# Side-chain replacements in a nanobody against the ATP synthase epsilon chain

The target is the ATP synthase epsilon chain from Actinomycetes.

Target sequence: MATLHVELLMPDRSLWSGEAGMVIAKTIDGDIGIMPGHSPVFGILSPGSLVRIREVPGDDSPGDAVRAAVRDGFLSVTNDRVSILTSTGQIAADVDVPAARSDLDSATNAAGAAAAVEESVDVRYARALLRAADQQA

Starting nanobody, numbered sequentially along the chain: EVQLVESGGGVVQPGGSLRLSCAASGFTVSSRGMYWYRQAAGIERELIASIFPPGSIDYVDSVKGRFTISRDNSENTMYLQMNSLRAEDTGLYYCATPDETDDHLDEVWGQGTLVTVSS

The predicted pose of the binder on its target:
Amino acid sequence: MATLHVELLMPDRSLWSGEAGMVIAKTIDGDIGIMPGHSPVFGILSPGSLVRIREVPGDDSPGDAVRAAVRDGFLSVTNDRVSILTSTGQIAADVDVPAARSDLDSATNAAGAAAAVEESVDVRYARALLRAADQQA
Amino acid sequence: EVQLVESGGGVVQPGGSLRLSCAASGFTVSSRGMYWYRQAAGIERELIASIFPPGSIDYVDSVKGRFTISRDNSENTMYLQMNSLRAEDTGLYYCATPDETDDHLDEVWGQGTLVTVSS
Repeated sequence: MATLHVELLMPDRSLWSGEAGMVIAKTIDGDIGIMPGHSPVFGILSPGSLVRIREVPGDDSPGDAVRAAVRDGFLSVTNDRVSILTSTGQIAADVDVPAARSDLDSATNAAGAAAAVEESVDVRYARALLRAADQQA
Repeated sequence: EVQLVESGGGVVQPGGSLRLSCAASGFTVSSRGMYWYRQAAGIERELIASIFPPGSIDYVDSVKGRFTISRDNSENTMYLQMNSLRAEDTGLYYCATPDETDDHLDEVWGQGTLVTVSS
């Protein structure tokens, strides 16, 4: 069974690496989904978005096996390898939910008006952390 | 409201063909990723094909060369053309799309259409 080799990286550490049948991400040009055999791709991740990793060998979940929140970064695909590079990110299992909630409150207050709240990268990233951890944001 | 309705399943002999349809409402089929899954009795759901904007298509090895995913924007419908069908292709076929509304992560799924390949 063919798989992707996936690495989700920060400059100082790996957030996750493993085999998967599908990776879904949001780029500034729209959603992208990668399965084994996909053509080479380079994409710029949407600020404060989710990376969803699915069809992991041994994982029986009908949905995402791994979710990660990323503040920014890049996605690179070649030869069934998917590299996701972000300056700031976290996988769902390691999200500090109380801290993410506090960050959302702080970022919301700092943004002020409702329109600015929706455009704030700090707000988007805090929401992404909560969503990755299956929390209401 | 985003909804998906599959159709086109049926009983076919090995080597035969079927074309499945996934009629979408509440969004335009060209605007987001869509995929096909199948589920045989007693096994977990298997991803088999995907199509993402503007036209990125992937298949798992077990169906590559036999199945073709496509979409028709005028009918707002995704299709799966299945050729050279085998007994192991028997199962319930679902289409799905990521939910891009609101503040939580869901998938929107159809109800499924049954494909039976038997002699």

None of these binders has been made or assayed, so all structures and binding effects are computed predictions.

## 1. D102P/E107D

Predicted binding is improved by D102P/E107D in CDR3, and this variant becomes the working design. The shorter D107 keeps the salt bridge to target R54, loses that to R52, and no longer approaches the like-charged target D64. Position 102 only grazes target R131 before and after. Reduced repulsion or a loop stiffened by proline could explain the gain, but neither replacement is isolated.

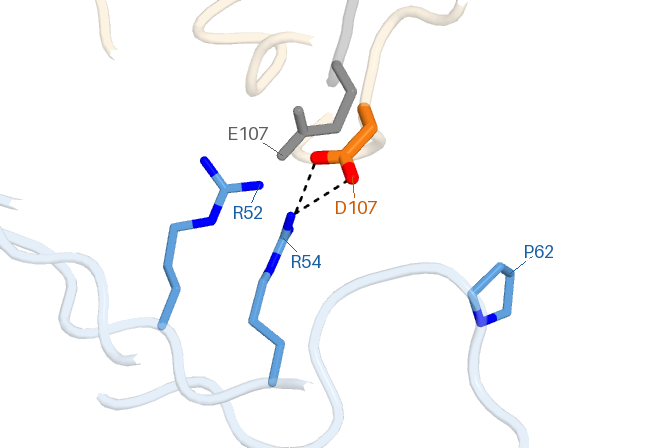
E107D beside target R52, R54 and P62, with the old side chain gray, the new one orange and target residues blue. Throughout, dashed lines are the polar contacts of just the one model drawn; the text follows the consensus of the predictions, so the two can differ.

## 2. D58Q/P102E

D58Q/P102E ranks worse than the working design. In CDR2, Q58 retains the hydrogen bond to the backbone of target M35 and adds one to G33, while E102 pairs with target R131. Binder L105 loses its packing against target R52, but the contacts do not clearly explain the decline.

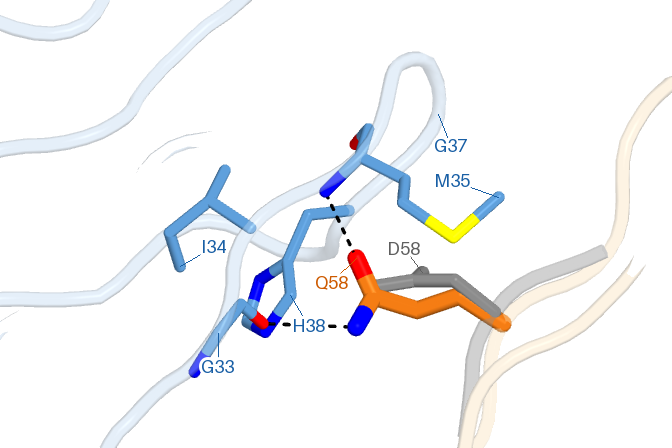
D58Q with target G33, I34, M35, G37 and H38.

## 3. D58A/D99W

The pair D58A/D99W is predicted to be harmful. A58 still touches target M35, but cannot hydrogen-bond through its side chain and no longer reaches target H38. In CDR3, W99 stays as marginal to target R52 as aspartate, which suggests, without proving, that the cost lies at 58.

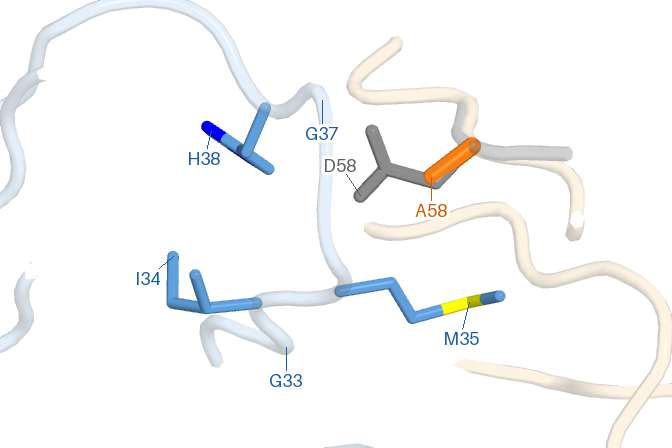
D58A with target G33, I34, M35, G37 and H38.

## 4. L105F/D106R

With L105F/D106R in CDR3, predicted binding is essentially unchanged, and the working design stays. F105 rests against target L50 and R52 as leucine does, trading target R67 for R131. Position 106 hardly engages the target with either charge.

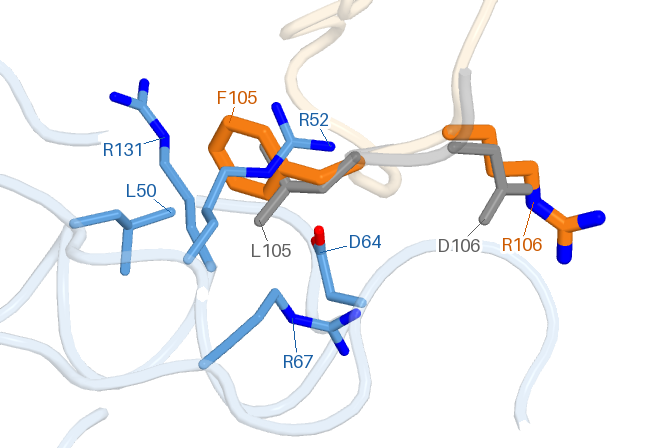
L105F/D106R among target L50, R52, D64, R67 and R131.

## 5. Y59E

Y59E in CDR2 is predicted to be harmless, but is not carried forward. Tyrosine merely brushes target M35 and P36, and glutamate makes no lasting contact, so there is probably little to lose.

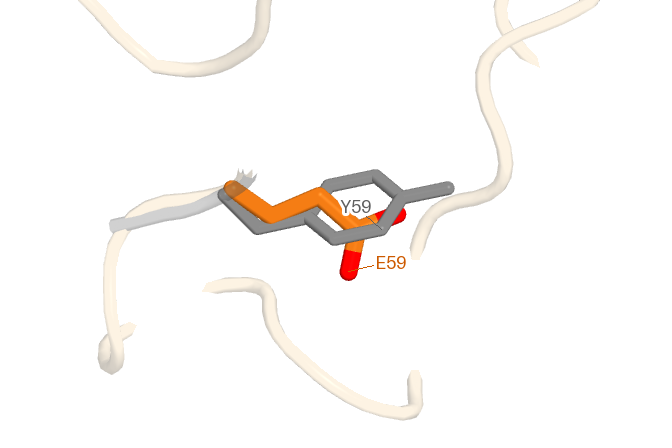
Y59E, with no target residue near enough to draw.

## 6. D58Y/P102I

D58Y/P102I ranks far worse. It replaces an aspartate bonded to the backbone of target M35 with a bulky ring, and removes the proline near target R131. The variant cannot be placed reliably on the target, so its contacts offer no explanation.

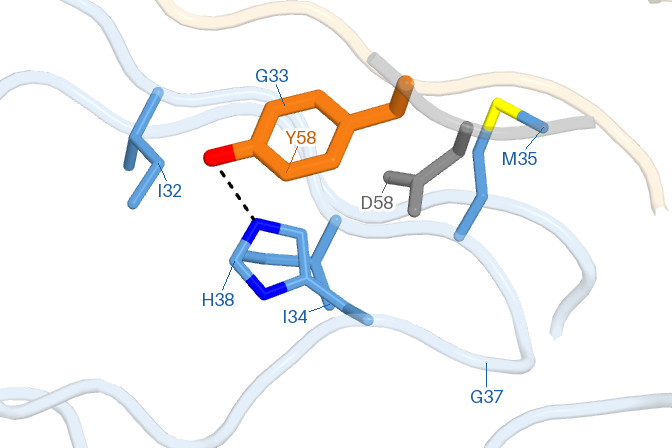
D58Y with target I32, G33, I34, M35, G37 and H38.

## 7. S50M

S50M in CDR2 is predicted to destabilize the complex. Serine scarcely reaches target M22 and M35, whereas methionine lies against both, along with G33 and I34. However, binder F52 loses contact with target M22, and binder Y35 its hydrogen bond to target R54. The larger side chain may displace useful neighbours.

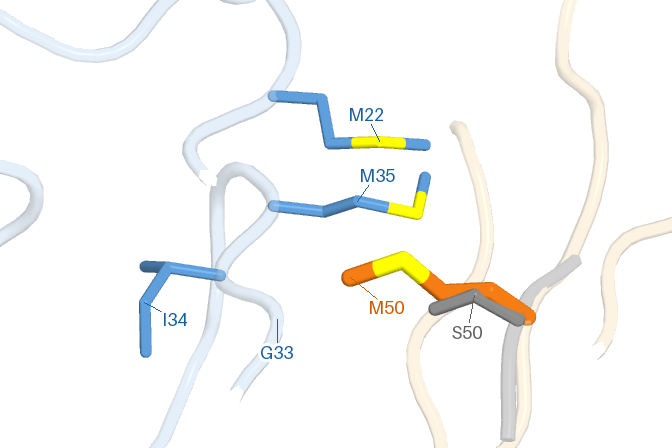
S50M against target M22, G33, I34 and M35.

## 8. D58Y/D99E

Predicted binding is reduced by D58Y/D99E. Y58 lies against target M35 and P36 without aspartate's hydrogen bond, and binder S56 loses its bond to target H38. E99 remains peripheral to target R52, making the disturbance in CDR2 the likelier cause.

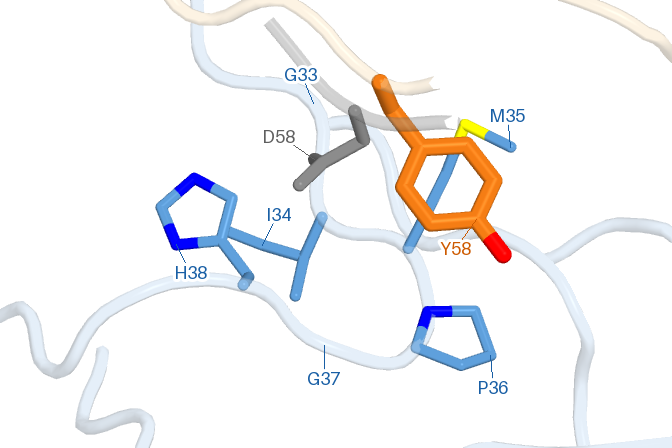
D58Y with target G33, I34, M35, P36, G37 and H38.

## 9. P98D/H104R

P98D/H104R in CDR3 is predicted to stabilize the complex and becomes the working design. Where proline only skirts target I24 and R52, D98 forms salt bridges with target R52 and R54. R104 gains just glancing contact with target R131 and Q136.

Elsewhere, binder E100 gains a salt bridge to target R131, although binder Y35 and D58 lose hydrogen bonds. A carboxylate facing neighbouring arginines plausibly supplies the benefit, but a contribution from R104 cannot be excluded.

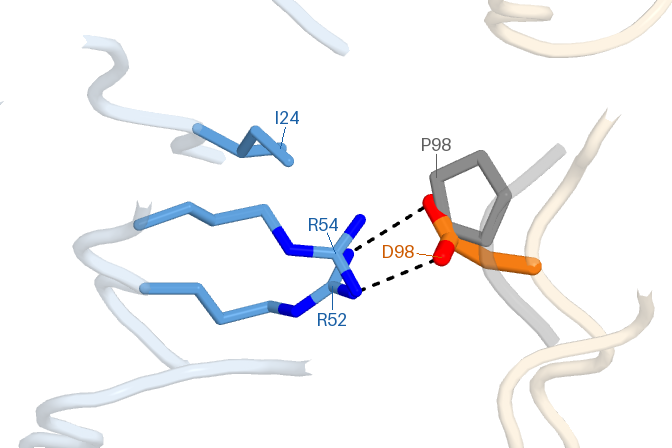
P98D beside target I24, R52 and R54.

## 10. D98F/L105K

D98F/L105K is predicted to be very harmful. F98 touches target R54 and makes a backbone hydrogen bond with R52, but its neutral ring cannot form the salt bridges. K105 gives up leucine's contacts with target L50, R52 and R67. Removing an acid and adding a base probably both suit this arginine-rich surface poorly.

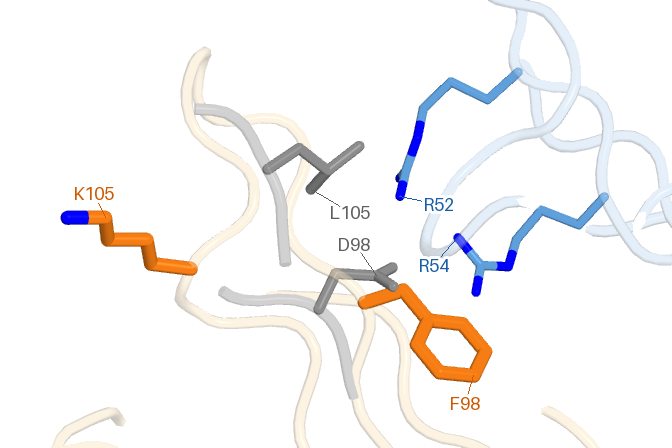
D98F/L105K near target R52 and R54, with the old binder superimposed on the new pose.

## 11. L105W

L105W ranks worse. Tryptophan keeps the packing and backbone hydrogen bond with target R67 but loses target L50 and R52, while binder E100 and P102 lose their bonds to target R131. Since phenylalanine is tolerated in variant 4, the likely difficulty is the larger size of the indole.

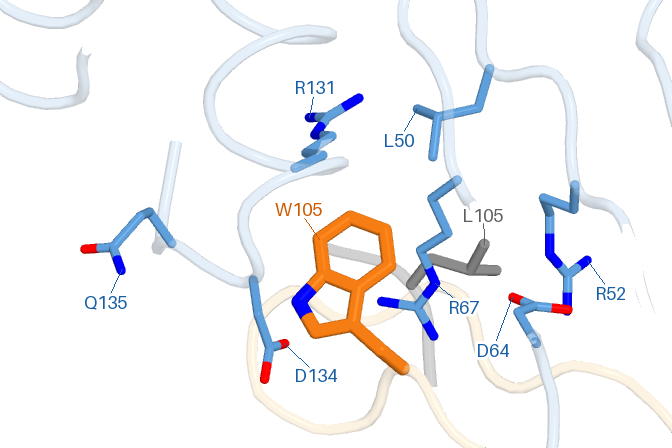
L105W among target L50, R52, D64, R67, R131, D134 and Q135.

## 12. D107E

D107E is predicted to be helpful and joins the working design. Aspartate pairs with target R52 and R54, whereas the longer glutamate bridges R54 and R67, touches G63 and hydrogen-bonds to the backbone of D64, despite that residue's like charge. Binder D103 also gains a salt bridge to target R127.

This restores the starting residue at 107. With binder D98 now engaging target R52, the extra reach may be better used. Alternatively, the gain in variant 1 may come from D102P.

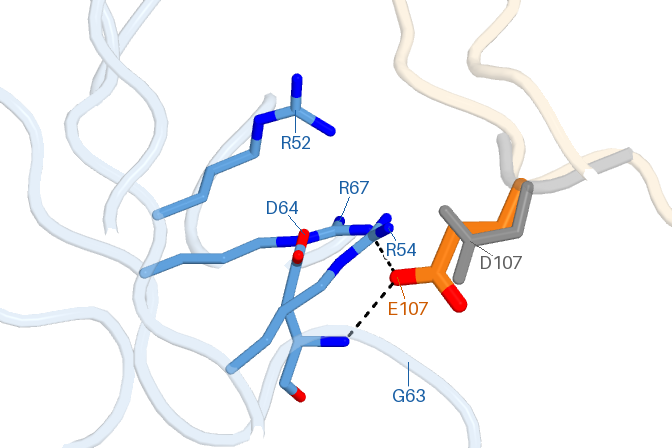
D107E with target R52, R54, G63, D64 and R67.

## 13. P102E/L105E

With P102E/L105E, predicted binding is sharply reduced. In the working design, P102 rests on target R127 and makes a backbone hydrogen bond with R131, and E102 does neither. E105 loses leucine's close fit against target R52 and R67. Neither new acid forms a salt bridge, suggesting that complementary charge also needs suitable geometry.

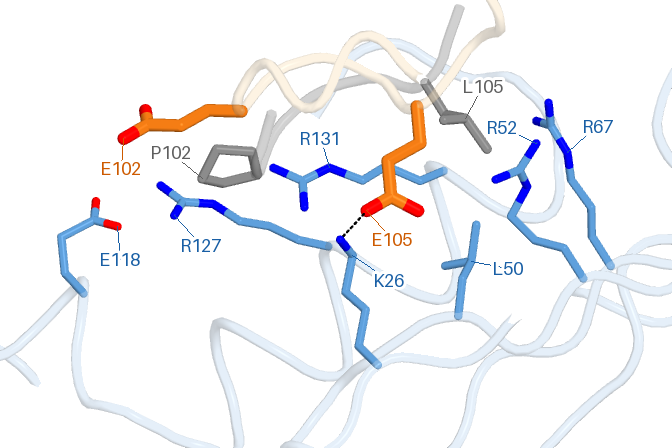
P102E/L105E among target K26, L50, R52, R67, E118, R127 and R131.

## 14. P102T

P102T alone ranks far worse. Threonine loses target R127 and only grazes R131, and the salt bridges from binder D103 and E100 to those arginines disappear. Proline restricts the backbone, so it probably holds this stretch of CDR3 in a shape that presents the neighbouring acids.

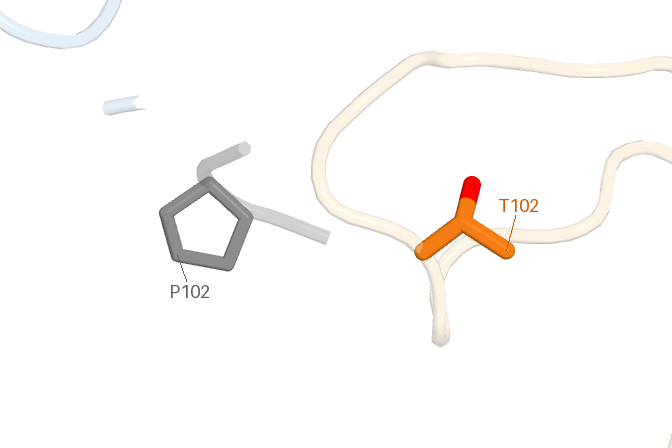
P102T, with the old binder superimposed on the new pose and no target residue near enough to draw.

## 15. S50I/D58Y

S50I/D58Y is predicted to destabilize the complex severely. Both original residues lie near target M35, with D58 also against H38. Enlarging both may crowd this region, but the modelled pose is too uncertain to show it.

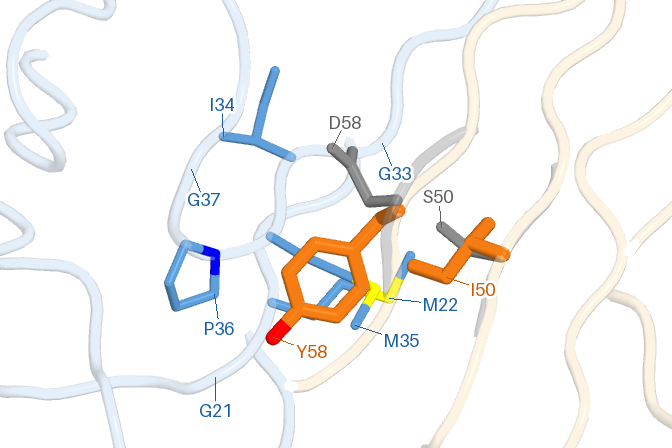
S50I/D58Y superimposed on the earlier design's pose, with target G21, M22, G33, I34, M35, P36 and G37.

## 16. D58N/E107D

Predicted binding is greatly reduced by D58N/E107D. N58 gains hydrogen bonds to the backbone of target G33 and M35 but leaves H38. D107 returns to target R52 and R54, giving up R67, G63 and the bond to D64. Variant 12 suggests that shortening 107 accounts for part of the loss.

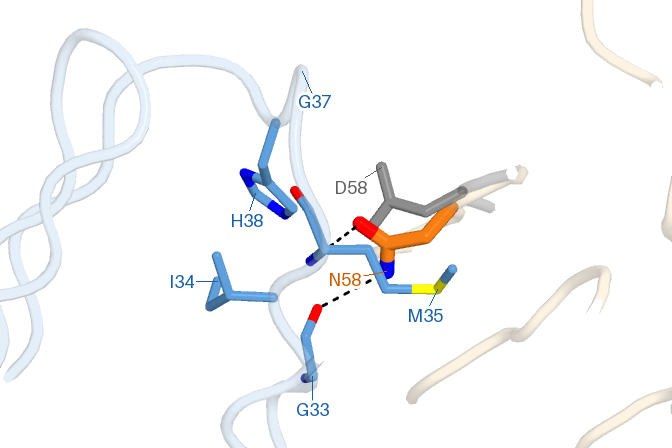
D58N with target G33, I34, M35, G37 and H38.

## 17. E100W/L105E

E100W/L105E is predicted to be strongly harmful. W100 exchanges salt bridges with target K26 and R131 for contact with D31, while E105 hardly reaches target R52 and R67, against which leucine sits. Binder P102 also loses its hold on target R127 and R131, suggesting a wider loosening of CDR3.

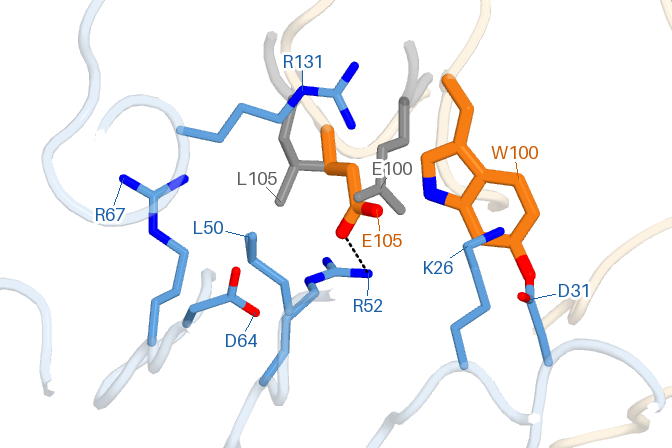
E100W/L105E among target K26, D31, L50, R52, D64, R67 and R131.

## 18. P54A/D58N

P54A/D58N in CDR2 ranks worse. Unlike proline, A54 engages the target, touching I32 and bonding backbone to backbone with D31. N58 again trades target H38 for hydrogen bonds to G33 and M35. These gains may be outweighed by the loss of proline's rigidity or of the hydrogen bond from binder S56 to target H38.

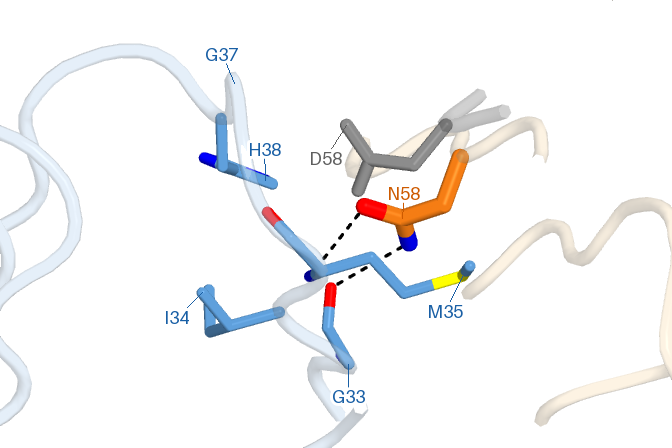
D58N beside target G33, I34, M35, G37 and H38.

## The final design and the target's preferences

Variant 12 is the best overall and ranks far better than the start. It carries P98D/D102P/H104R, with glutamate restored at 107.

Final sequence: EVQLVESGGGVVQPGGSLRLSCAASGFTVSSRGMYWYRQAAGIERELIASIFPPGSIDYVDSVKGRFTISRDNSENTMYLQMNSLRAEDTGLYYCATDDETPDRLDEVWGQGTLVTVSS

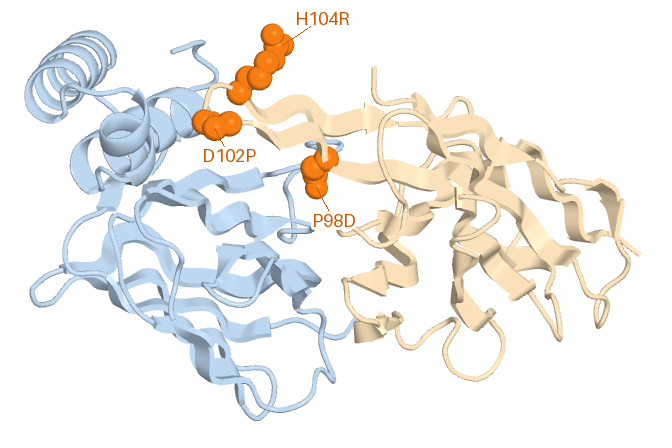
The final complex, with the target pale blue, the binder pale orange and side chains that differ from the start as orange spheres.

The predictions favor a CDR3 with precisely placed acids: D98 facing target R52 and R54, E100 facing K26 and R131, D103 facing R127, and the long E107 reaching R54 and R67. They also favor proline at binder position 102, apparently for loop shape, and a moderately sized hydrophobic residue at 105, where leucine lies against target R52 and R67.

Outside CDR3, binder Y35, L47 and F52 cover the nonpolar patch of target M22, I24 and M35, though no variant probes them. Nearby, the predictions favor a small serine at binder position 50 and aspartate at 58, with the caveat that 58 is never replaced alone.

They disfavor bulk at binder positions 50 and 58, charge or tryptophan at 105, and aromatic residues in place of the acids at 98 and 100, although much of this evidence comes from paired replacements. Extra contacts alone do not ensure better predicted binding, particularly when existing ones are disturbed.